# Tuning a nanobody against a CYTH domain-containing protein

The target is a CYTH domain-containing protein: MSNNNLEIERKYLIKMPDMEELRKTENYDWSEIEQVYVNDTMDGMFGRIRKRGENGVYKYYKTFKKDVTAVTRVEIESEISEKEYTDLKKHCREGFGVIEKTRHVFDYKGLTFELDIFPFWNDKAFLEAEVSSEDTEIPIPDFIEVIKEVTEDISYRNSALAVWVFENTDH

The starting nanobody, numbered sequentially rather than by an antibody scheme: QVQLQESGGGLVQPGGSLRLSCAASGSSIIFYSMGWYRQPPGKQREWVATIYRSGGARYADSVKGRFAISRDNAKNTVYLQMNDLKPEDTAVYYCNAREGRPKSWGQGTQVTVSS

Modelled complex:
Amino acid sequence: MSNNNLEIERKYLIKMPDMEELRKTENYDWSEIEQVYVNDTMDGMFGRIRKRGENGVYKYYKTFKKDVTAVTRVEIESEISEKEYTDLKKHCREGFGVIEKTRHVFDYKGLTFELDIFPFWNDKAFLEAEVSSEDTEIPIPDFIEVIKEVTEDISYRNSALAVWVFENTDH
Amino acid sequence: QVQLQESGGGLVQPGGSLRLSCAASGSSIIFYSMGWYRQPPGKQREWVATIYRSGGARYADSVKGRFAISRDNAKNTVYLQMNDLKPEDTAVYYCNAREGRPKSWGQGTQVTVSS
Repeated sequence: MSNNNLEIERKYLIKMPDMEELRKTENYDWSEIEQVYVNDTMDGMFGRIRKRGENGVYKYYKTFKKDVTAVTRVEIESEISEKEYTDLKKHCREGFGVIEKTRHVFDYKGLTFELDIFPFWNDKAFLEAEVSSEDTEIPIPDFIEVIKEVTEDISYRNSALAVWVFENTDH
Repeated sequence: QVQLQESGGGLVQPGGSLRLSCAASGSSIIFYSMGWYRQPPGKQREWVATIYRSGGARYADSVKGRFAISRDNAKNTVYLQMNDLKPEDTAVYYCNAREGRPKSWGQGTQVTVSS
């Protein structure tokens, strides 16, 4: 049975935060993420695979996502083996680059935030919060400077970023 | 996918000690940052401690110096050693496995600190 879950997320483009302040946040954690778009589909949903962890200890996932609205999506994720990940990676979706990032997670005022840092950006990052409704007010810690909310801007979705990576790398 | 079962709660006098255990099944804890949260009577659940995959630990200010979180990856178990317990430590204690966001929660174990 698929794990069909609706997610409501708010997304912000932020200036690169002070990493010392970030590490002091409540329940702070981080991981390395590699994400690859693949040719697999499920019920019209685009497939991607993800490697997450640090220091040689990784878990591997296959994820299917479909947008319902600008802020709401269906996401189904299942764990896969390292072998399965390696095999699927050989069949990358053409036109999409491999995304590498570090994801920094923390709690603030009852919400959990995900802050993603990419090697191709040294001055900015993404901040995401999953919320219970589209109208939820999102408190942002003082040390984080928001450039703009990009929740409804499709050019800032991870898939658009992967296309950009493909177009802007020689690898 | 990872299932968690807490144990070790009970009634203790102020100044006493308890050791909570969190046994995991369905997945190895080596993949997770593991944590303890607590919910005092009539209050919201609050973070207590986290032990990272590397073995480093962090604590809420209210428990720093009194509580110690540890992990035994071979036994697939996380512990919370609670010393110098105070009435304000009374709560249901929950174990949590995190992979970024919280991935799995236990059902909780009651700790009551009362004279």

All structures and changes in binding described here are computed, not measured.

## 1. Tyr32Trp, Tyr52His, Gly100Met, Arg101Asn

How do these replacements in the binder change binding to the target?

Prediction: They erode it, so the starting design remains the running best. In that design, binder Tyr32 hydrogen-bonds to target Lys59, binder Tyr52 lies against target Tyr28 and Asp29, and binder Arg101 forms salt bridges with target Glu114 and Glu130. The mutant cannot be placed reliably on the target, so no single replacement can be blamed.

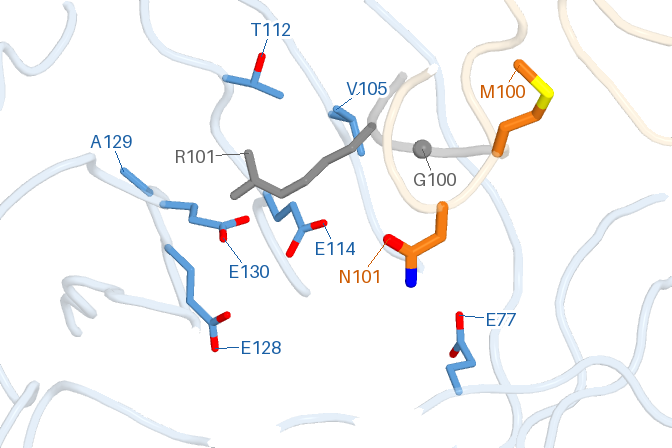
Arg101Asn and Gly100Met overlaid on the earlier pose, with old side chains gray, new ones orange, and target residues including Val105, Glu114 and Glu130 blue. The close-ups each come from a single predicted structure, whose polar contacts are dashed; the text counts only contacts that most of the models share.

## 2. Phe31Ile, Thr50Tyr, Tyr52Thr, Gly100Arg

Would ordering this mutant give you a better binder than you have now?

Prediction: No, a far worse one, with no dependable bound structure. It removes the binder's rings from target Val57 to Lys59 and from target Tyr28 and Asp29. It also puts bulky residues at binder Thr50, which hydrogen-bonds to target Asn27, and at Gly100 in the CDR3 loop. Lost packing and crowding may both contribute.

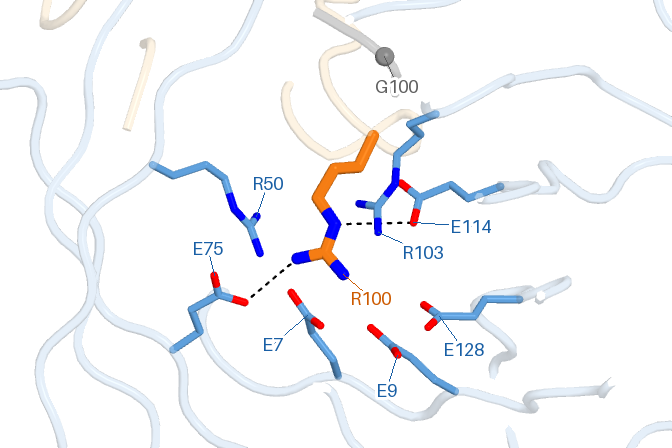
Gly100Arg with target Arg50, Arg103 and Glu114.

## 3. Ile30Val, Ser33Ile, Tyr52Phe, Arg101His

Do these replacements weaken binding?

Prediction: Yes, severely. Binder Ser33 and Tyr52 hydrogen-bond to target Asp29 and the target Tyr28 backbone, respectively, and both lose their hydroxyl groups. That could leave polar target atoms without partners, but the mutant's position is too uncertain to confirm it.

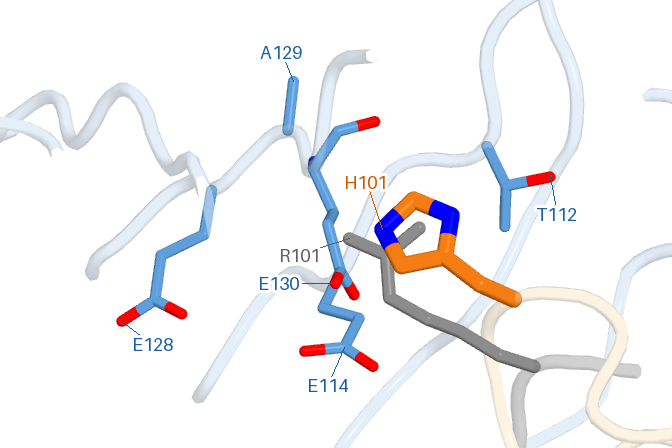
Arg101His with target Thr112, Glu114 and Glu130.

## 4. Arg53Lys

What does Arg53Lys, in the binder's CDR2 loop, do to binding?

Prediction: It leaves binding about as is, and is not kept. Lysine preserves the salt bridge to target Glu54, though not arginine's packing against it, and binder Glu99 stops resting on target Arg52. Either positive side chain seems to serve here.

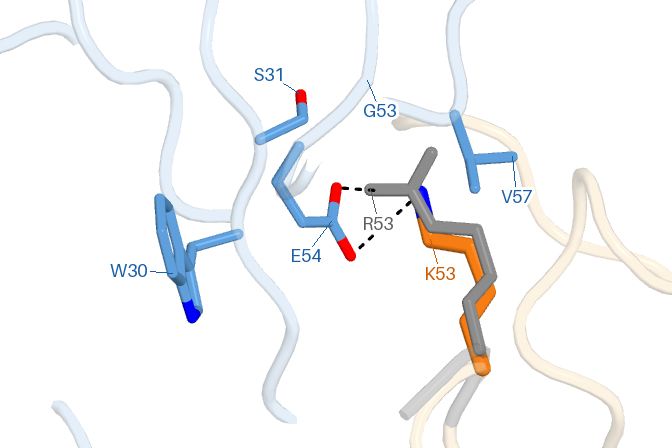
Arg53Lys with target Trp30, Ser31 and Glu54.

## 5. Phe31Trp, Arg58Ile, Glu99Gln, Arg101Thr

Would this mutant be a better binder to order?

Prediction: No, a much worse one, and no clear binding mode emerges. Binder Arg58 hydrogen-bonds to the backbone of target Arg23, Lys24 and Thr25, which an isoleucine side chain cannot do. Binder Glu99 also loses its negative charge beside target Arg52. These are plausible costs, though neither is tested alone.

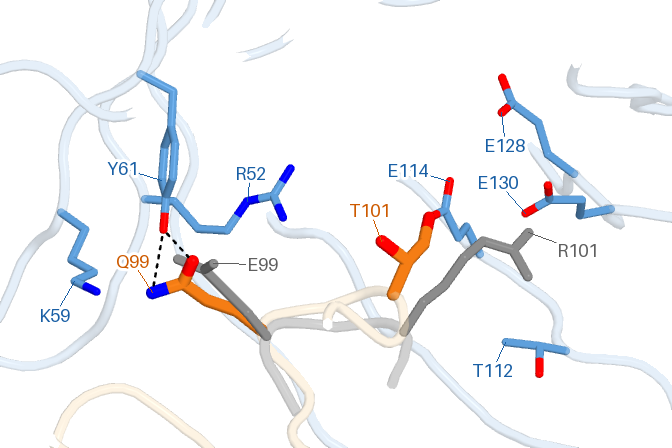
Arg101Thr and Glu99Gln with target Arg52, Tyr61, Glu114 and Glu130.

## 6. Phe31Arg

Does Phe31Arg, in the binder's CDR1 loop, weaken binding?

Prediction: Yes, it does. The phenylalanine ring rests on target Val57, Tyr58 and Lys59, whereas the arginine mutant finds no convincing fit. This strand probably prefers a flat, uncharged partner, and target Lys59 may repel the new positive charge.

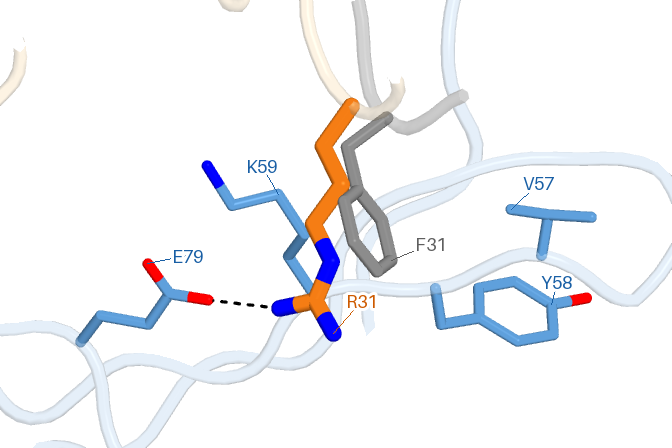
Phe31Arg with target Val57, Tyr58 and Lys59.

## 7. Ile30Val, Met34Leu, Ala57Thr, Arg58His

Briefly, how does this set change binding?

Prediction: It leaves binding much the same, and the running best stands. The shorter binder Val30 only grazes target Val57, while binder positions 34 and 57 make no lasting contact before or after. Binder His58 trades hydrogen bonds to the target backbone for packing on target Lys24, and binder Arg101 gains a salt bridge to target Glu7. Those hydrogen bonds appear replaceable.

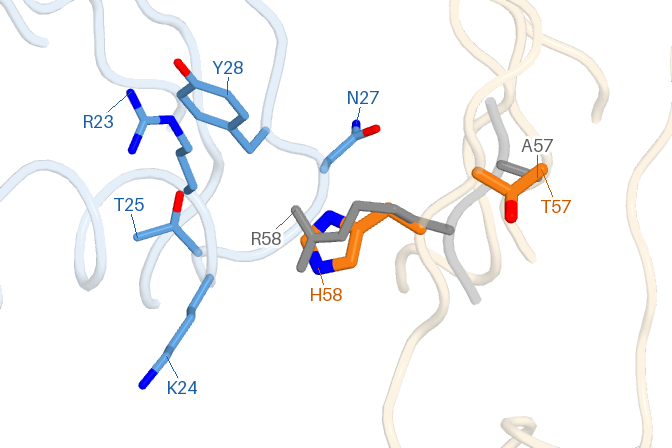
Arg58His and Ala57Thr with target Arg23, Lys24 and Thr25.

## 8. Arg101Gly

Would ordering Arg101Gly give you a better binder?

Prediction: Yes, a better binder, and it becomes the running best. Glycine gives up the salt bridges to target Glu114 and Glu130 and hardly reaches the surface. Elsewhere, binder Arg98 shifts its packing from target Asn27 to Asp29 and Val105, and binder Tyr37 settles against target Asn27. Binder Trp47 and Arg98 lose some hydrogen bonding to that asparagine.

Perhaps glycine's flexibility lets CDR3 sit more comfortably. Salt bridges can also be worth less than they look, since charged groups must shed water to form them.

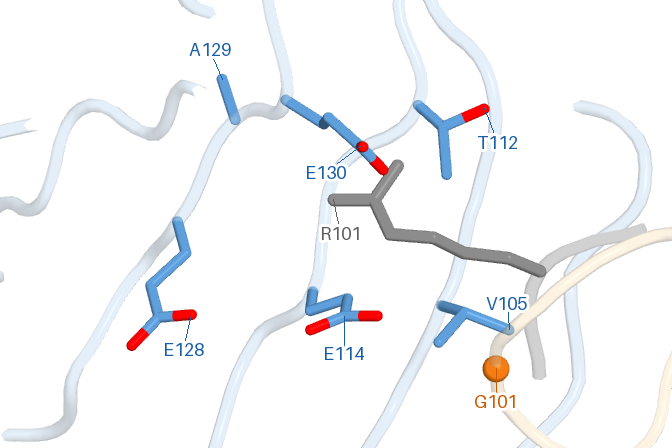
Arg101Gly with target Val105, Glu114 and Glu130.

## 9. Ser27Asp, Ser33Asn, Arg58Tyr, Glu99Asp

Does this combination weaken binding?

Prediction: Yes, greatly, leaving no trustworthy model of the complex. In the running best, binder Glu99 forms salt bridges with target Arg52 and Lys59 and hydrogen-bonds to target Tyr61. The shorter aspartate may fall short of these partners, although the other replacements also alter hydrogen-bonding residues.

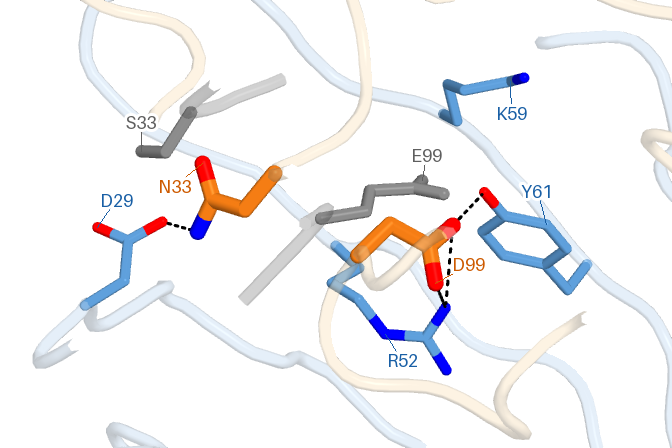
Glu99Asp and Ser33Asn with target Asp29, Arg52, Lys59 and Tyr61.

## 10. Tyr52Trp, Arg98Lys, Gly100Tyr, Gly101Asn

How does binding respond to these replacements?

Prediction: It erodes sharply. Binder Lys98 engages target Asn27 but lacks arginine's salt bridge to target Asp107 and its packing on Val105. Binder Tyr37 also loses its hydrogen bond to target Asp107, and binder Trp52 holds target Tyr28 but lets go of Asp29. Neither glycine's replacement makes a steady contact, so the added bulk seems to buy little.

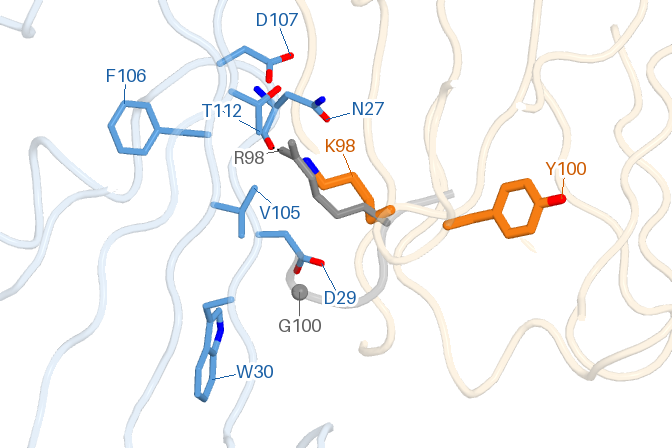
Arg98Lys and Gly100Tyr with target Asn27, Asp29, Val105 and Asp107.

## 11. Tyr32Lys, Arg58Lys, Gly100Ile, Pro102Ala

Would you get a better binder by ordering this mutant?

Prediction: No, a far worse one, whose placement is unresolved. Binder Tyr32 hydrogen-bonds to target Lys59, so a lysine there could bring like charges together. Binder Gly100 and Pro102 make little or no contact, but replacing them may reshape CDR3.

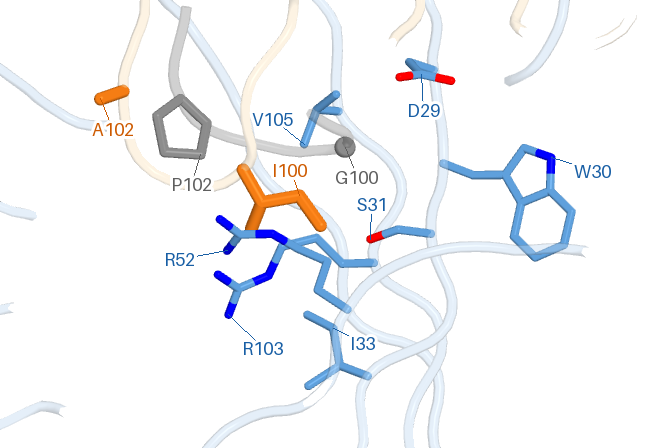
Gly100Ile and Pro102Ala overlaid on the earlier pose, with target Asp29, Ser31, Arg103 and Val105.

## 12. Ser27Ile, Tyr52Ile, Asn96Phe, Lys103Met

Is binding weaker with these replacements?

Prediction: Yes, it is. Binder position 27 loses its hydrogen bond to target Lys59, position 52 its hold on target Tyr28, and position 103 its salt bridge to target Asp107 and hydrogen bond to target Thr112. Binder Phe96 adds packing against target Asn27, but the gains apparently cannot offset the lost polar contacts.

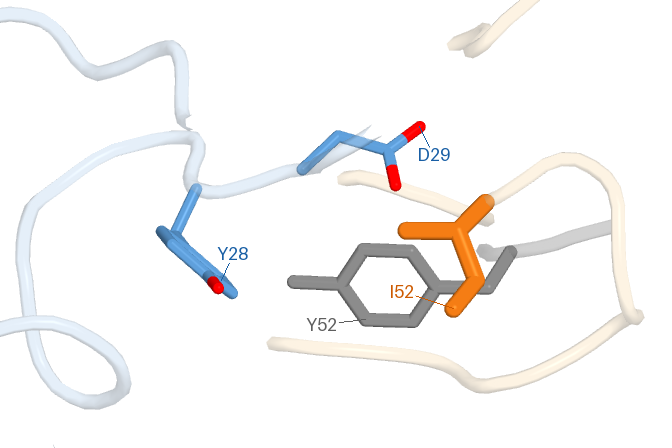
Tyr52Ile with target Tyr28 and Asp29.

## 13. Thr50Asn

In short, how does Thr50Asn, in the binder's CDR2, change binding?

Prediction: It boosts binding, and joins Arg101Gly in the running best. Threonine hydrogen-bonds to target Asn27, whereas asparagine lies against that residue and hydrogen-bonds to the backbone of target Tyr28. The amide's longer reach probably suits this target loop. Nearby, binder Ser33 exchanges its hydrogen bond to target Asp29 for packing.

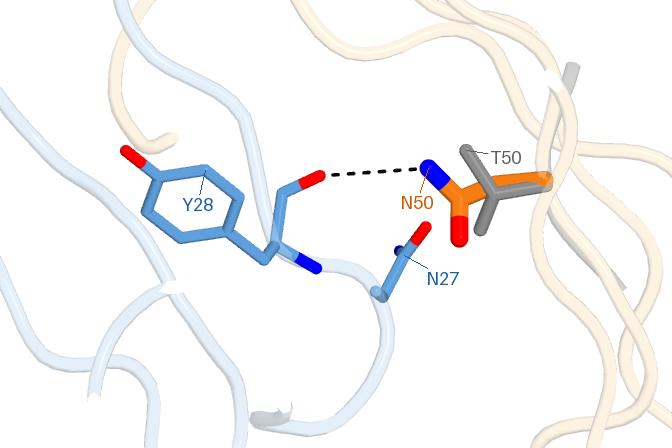
Thr50Asn with target Asn27 and Tyr28.

## 14. Tyr32Asp

Would ordering Tyr32Asp improve on the binder you have now?

Prediction: No, it gives a far worse binder. An acid might seem a natural partner for target Lys59, to which the tyrosine hydrogen-bonds, yet the mutant has no reliable bound arrangement. Aspartate may be too short, or the ring may help support CDR1.

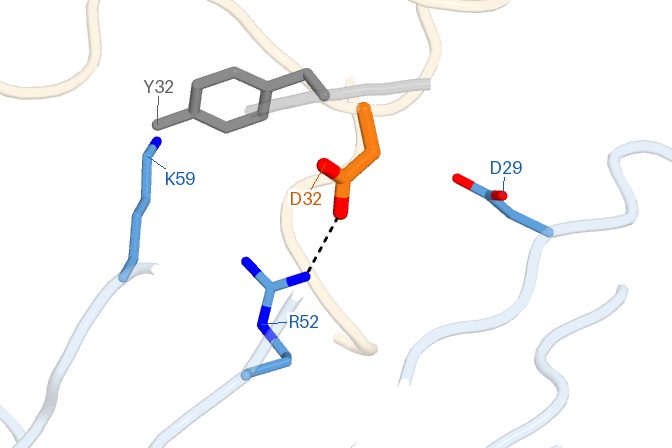
Tyr32Asp with target Asp29, Arg52 and Lys59.

## 15. Tyr52Asn, Arg53Lys, Arg58His, Gly101Arg

Does this set weaken binding?

Prediction: Yes, it does. Binder Asn52 keeps contact with target Asp29 but loses Tyr28 and Trp30, and binder His58 only brushes the surface. The restored binder Arg101 forms salt bridges with target Glu7, Glu9 and Glu130, while binder Glu99 loses its bridge to target Arg52. Binder Lys53 gains a hydrogen bond to target Ser31 but no longer pairs its charge with target Glu54. Again, reaching the acidic patch from position 101 does not seem to pay.

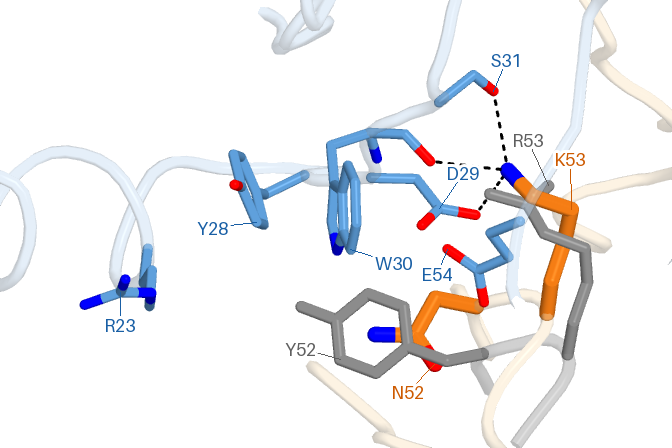
Arg53Lys and Tyr52Asn with target Tyr28, Asp29, Ser31 and Glu54.

## 16. Phe31Tyr, Tyr52Arg, Arg53Lys, Arg58Asn

What do these replacements do to binding?

Prediction: They boost it, and all pass into the running best. Binder Tyr31 preserves the ring packing on target Val57, Tyr58 and Lys59. Binder Arg52 still lies along target Tyr28 and Asp29, though without tyrosine's hydrogen bond or its contact with target Trp30. Binder Asn58 bonds to the target backbone at Arg23 instead of Lys24 and Thr25.

Binder Lys53 keeps the salt bridges to target Asp29 and Glu54, adds a hydrogen bond to target Ser31, and bonds to target Asp29 through its own backbone. This network may help, but Arg53Lys alone is neutral in mutant 4, so the credit belongs to the set.

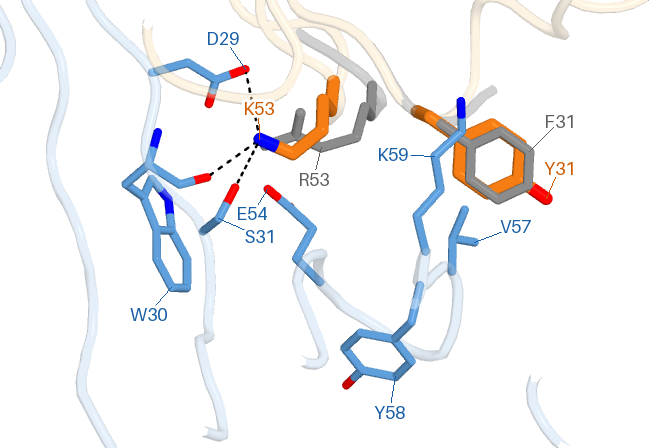
Arg53Lys and Phe31Tyr with target Asp29, Ser31, Glu54, Val57 and Lys59.

## 17. Asn96Phe

Would ordering Asn96Phe get you a better binder?

Prediction: No, an equivalent one, so it is not carried forward. The new CDR3 ring presses against target Asn27, which the asparagine only skims. However, binder framework residues Tyr37 and Trp47 stop packing there, and hydrogen bonds are both gained and lost elsewhere. The exchanges seem to cancel.

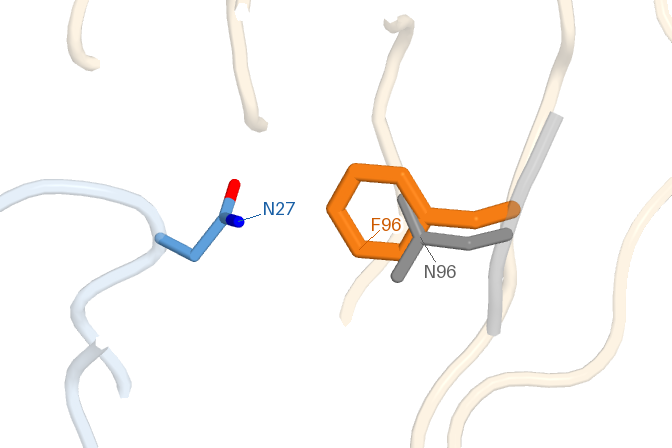
Asn96Phe with target Asn27.

## 18. Ser27Asp, Asn50Arg, Arg52Leu, Gly100Phe

Do these binder replacements weaken binding?

Prediction: Yes, by a wide margin, and the mutant cannot be positioned with confidence. Binder Asn50 hydrogen-bonds to the backbone of target Asn27 and Tyr28, where arginine may be too long. Phenylalanine in place of binder Gly100 could also crowd or strain CDR3.

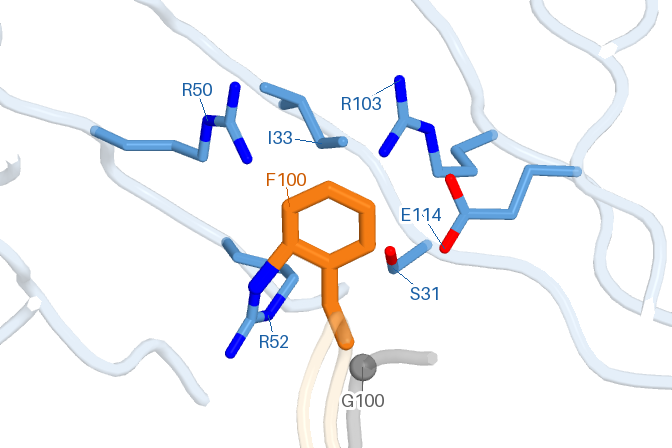
Gly100Phe with target Ser31, Ile33, Arg52 and Arg103.

## The final design

The overall best is mutant 16, which is predicted to bind far better than the start. It carries Phe31Tyr, Thr50Asn, Tyr52Arg, Arg53Lys, Arg58Asn and Arg101Gly.

Its sequence: QVQLQESGGGLVQPGGSLRLSCAASGSSIIYYSMGWYRQPPGKQREWVANIRKSGGANYADSVKGRFAISRDNAKNTVYLQMNDLKPEDTAVYYCNAREGGPKSWGQGTQVTVSS

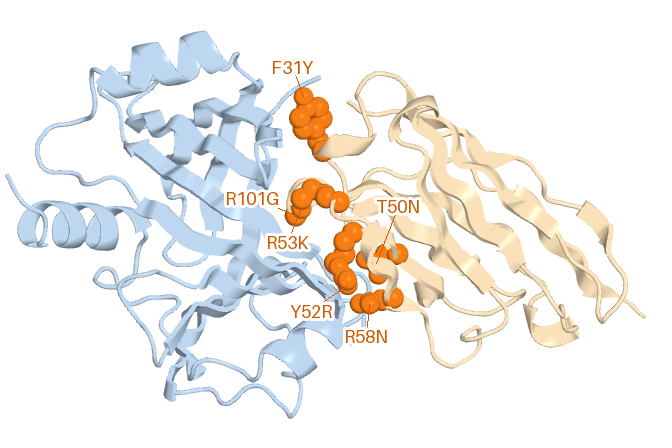
The final complex, with the target pale blue, the binder pale orange and side chains that differ from the start as orange spheres.

## What this target wants from a binder

The predictions favor a polar CDR2 along target Asn27 to Ser31. That means asparagine at binder position 50 to reach the target backbone, and a positive residue at 53 for target Asp29 and Glu54. Binder position 52 accommodates tyrosine or arginine, both spanning target Tyr28 and Asp29, while position 58 accepts several polar side chains. Binder Tyr37 and Trp47 add framework packing on target Asn27.

In CDR1, they favor phenylalanine or tyrosine at 31 against target Val57 to Lys59, and tyrosine at 32. Avoid arginine at 31 and aspartate at 32, each of which lowers predicted binding on its own.

In CDR3, they favor glycine over arginine at 101, despite the salt bridges lost. They also favor keeping binder Arg98 and Lys103 opposite target Asp107, keeping binder Glu99 beside target Arg52 and Tyr61, and avoiding bulk at binder Gly100. These last preferences are less certain, because those positions change only alongside others.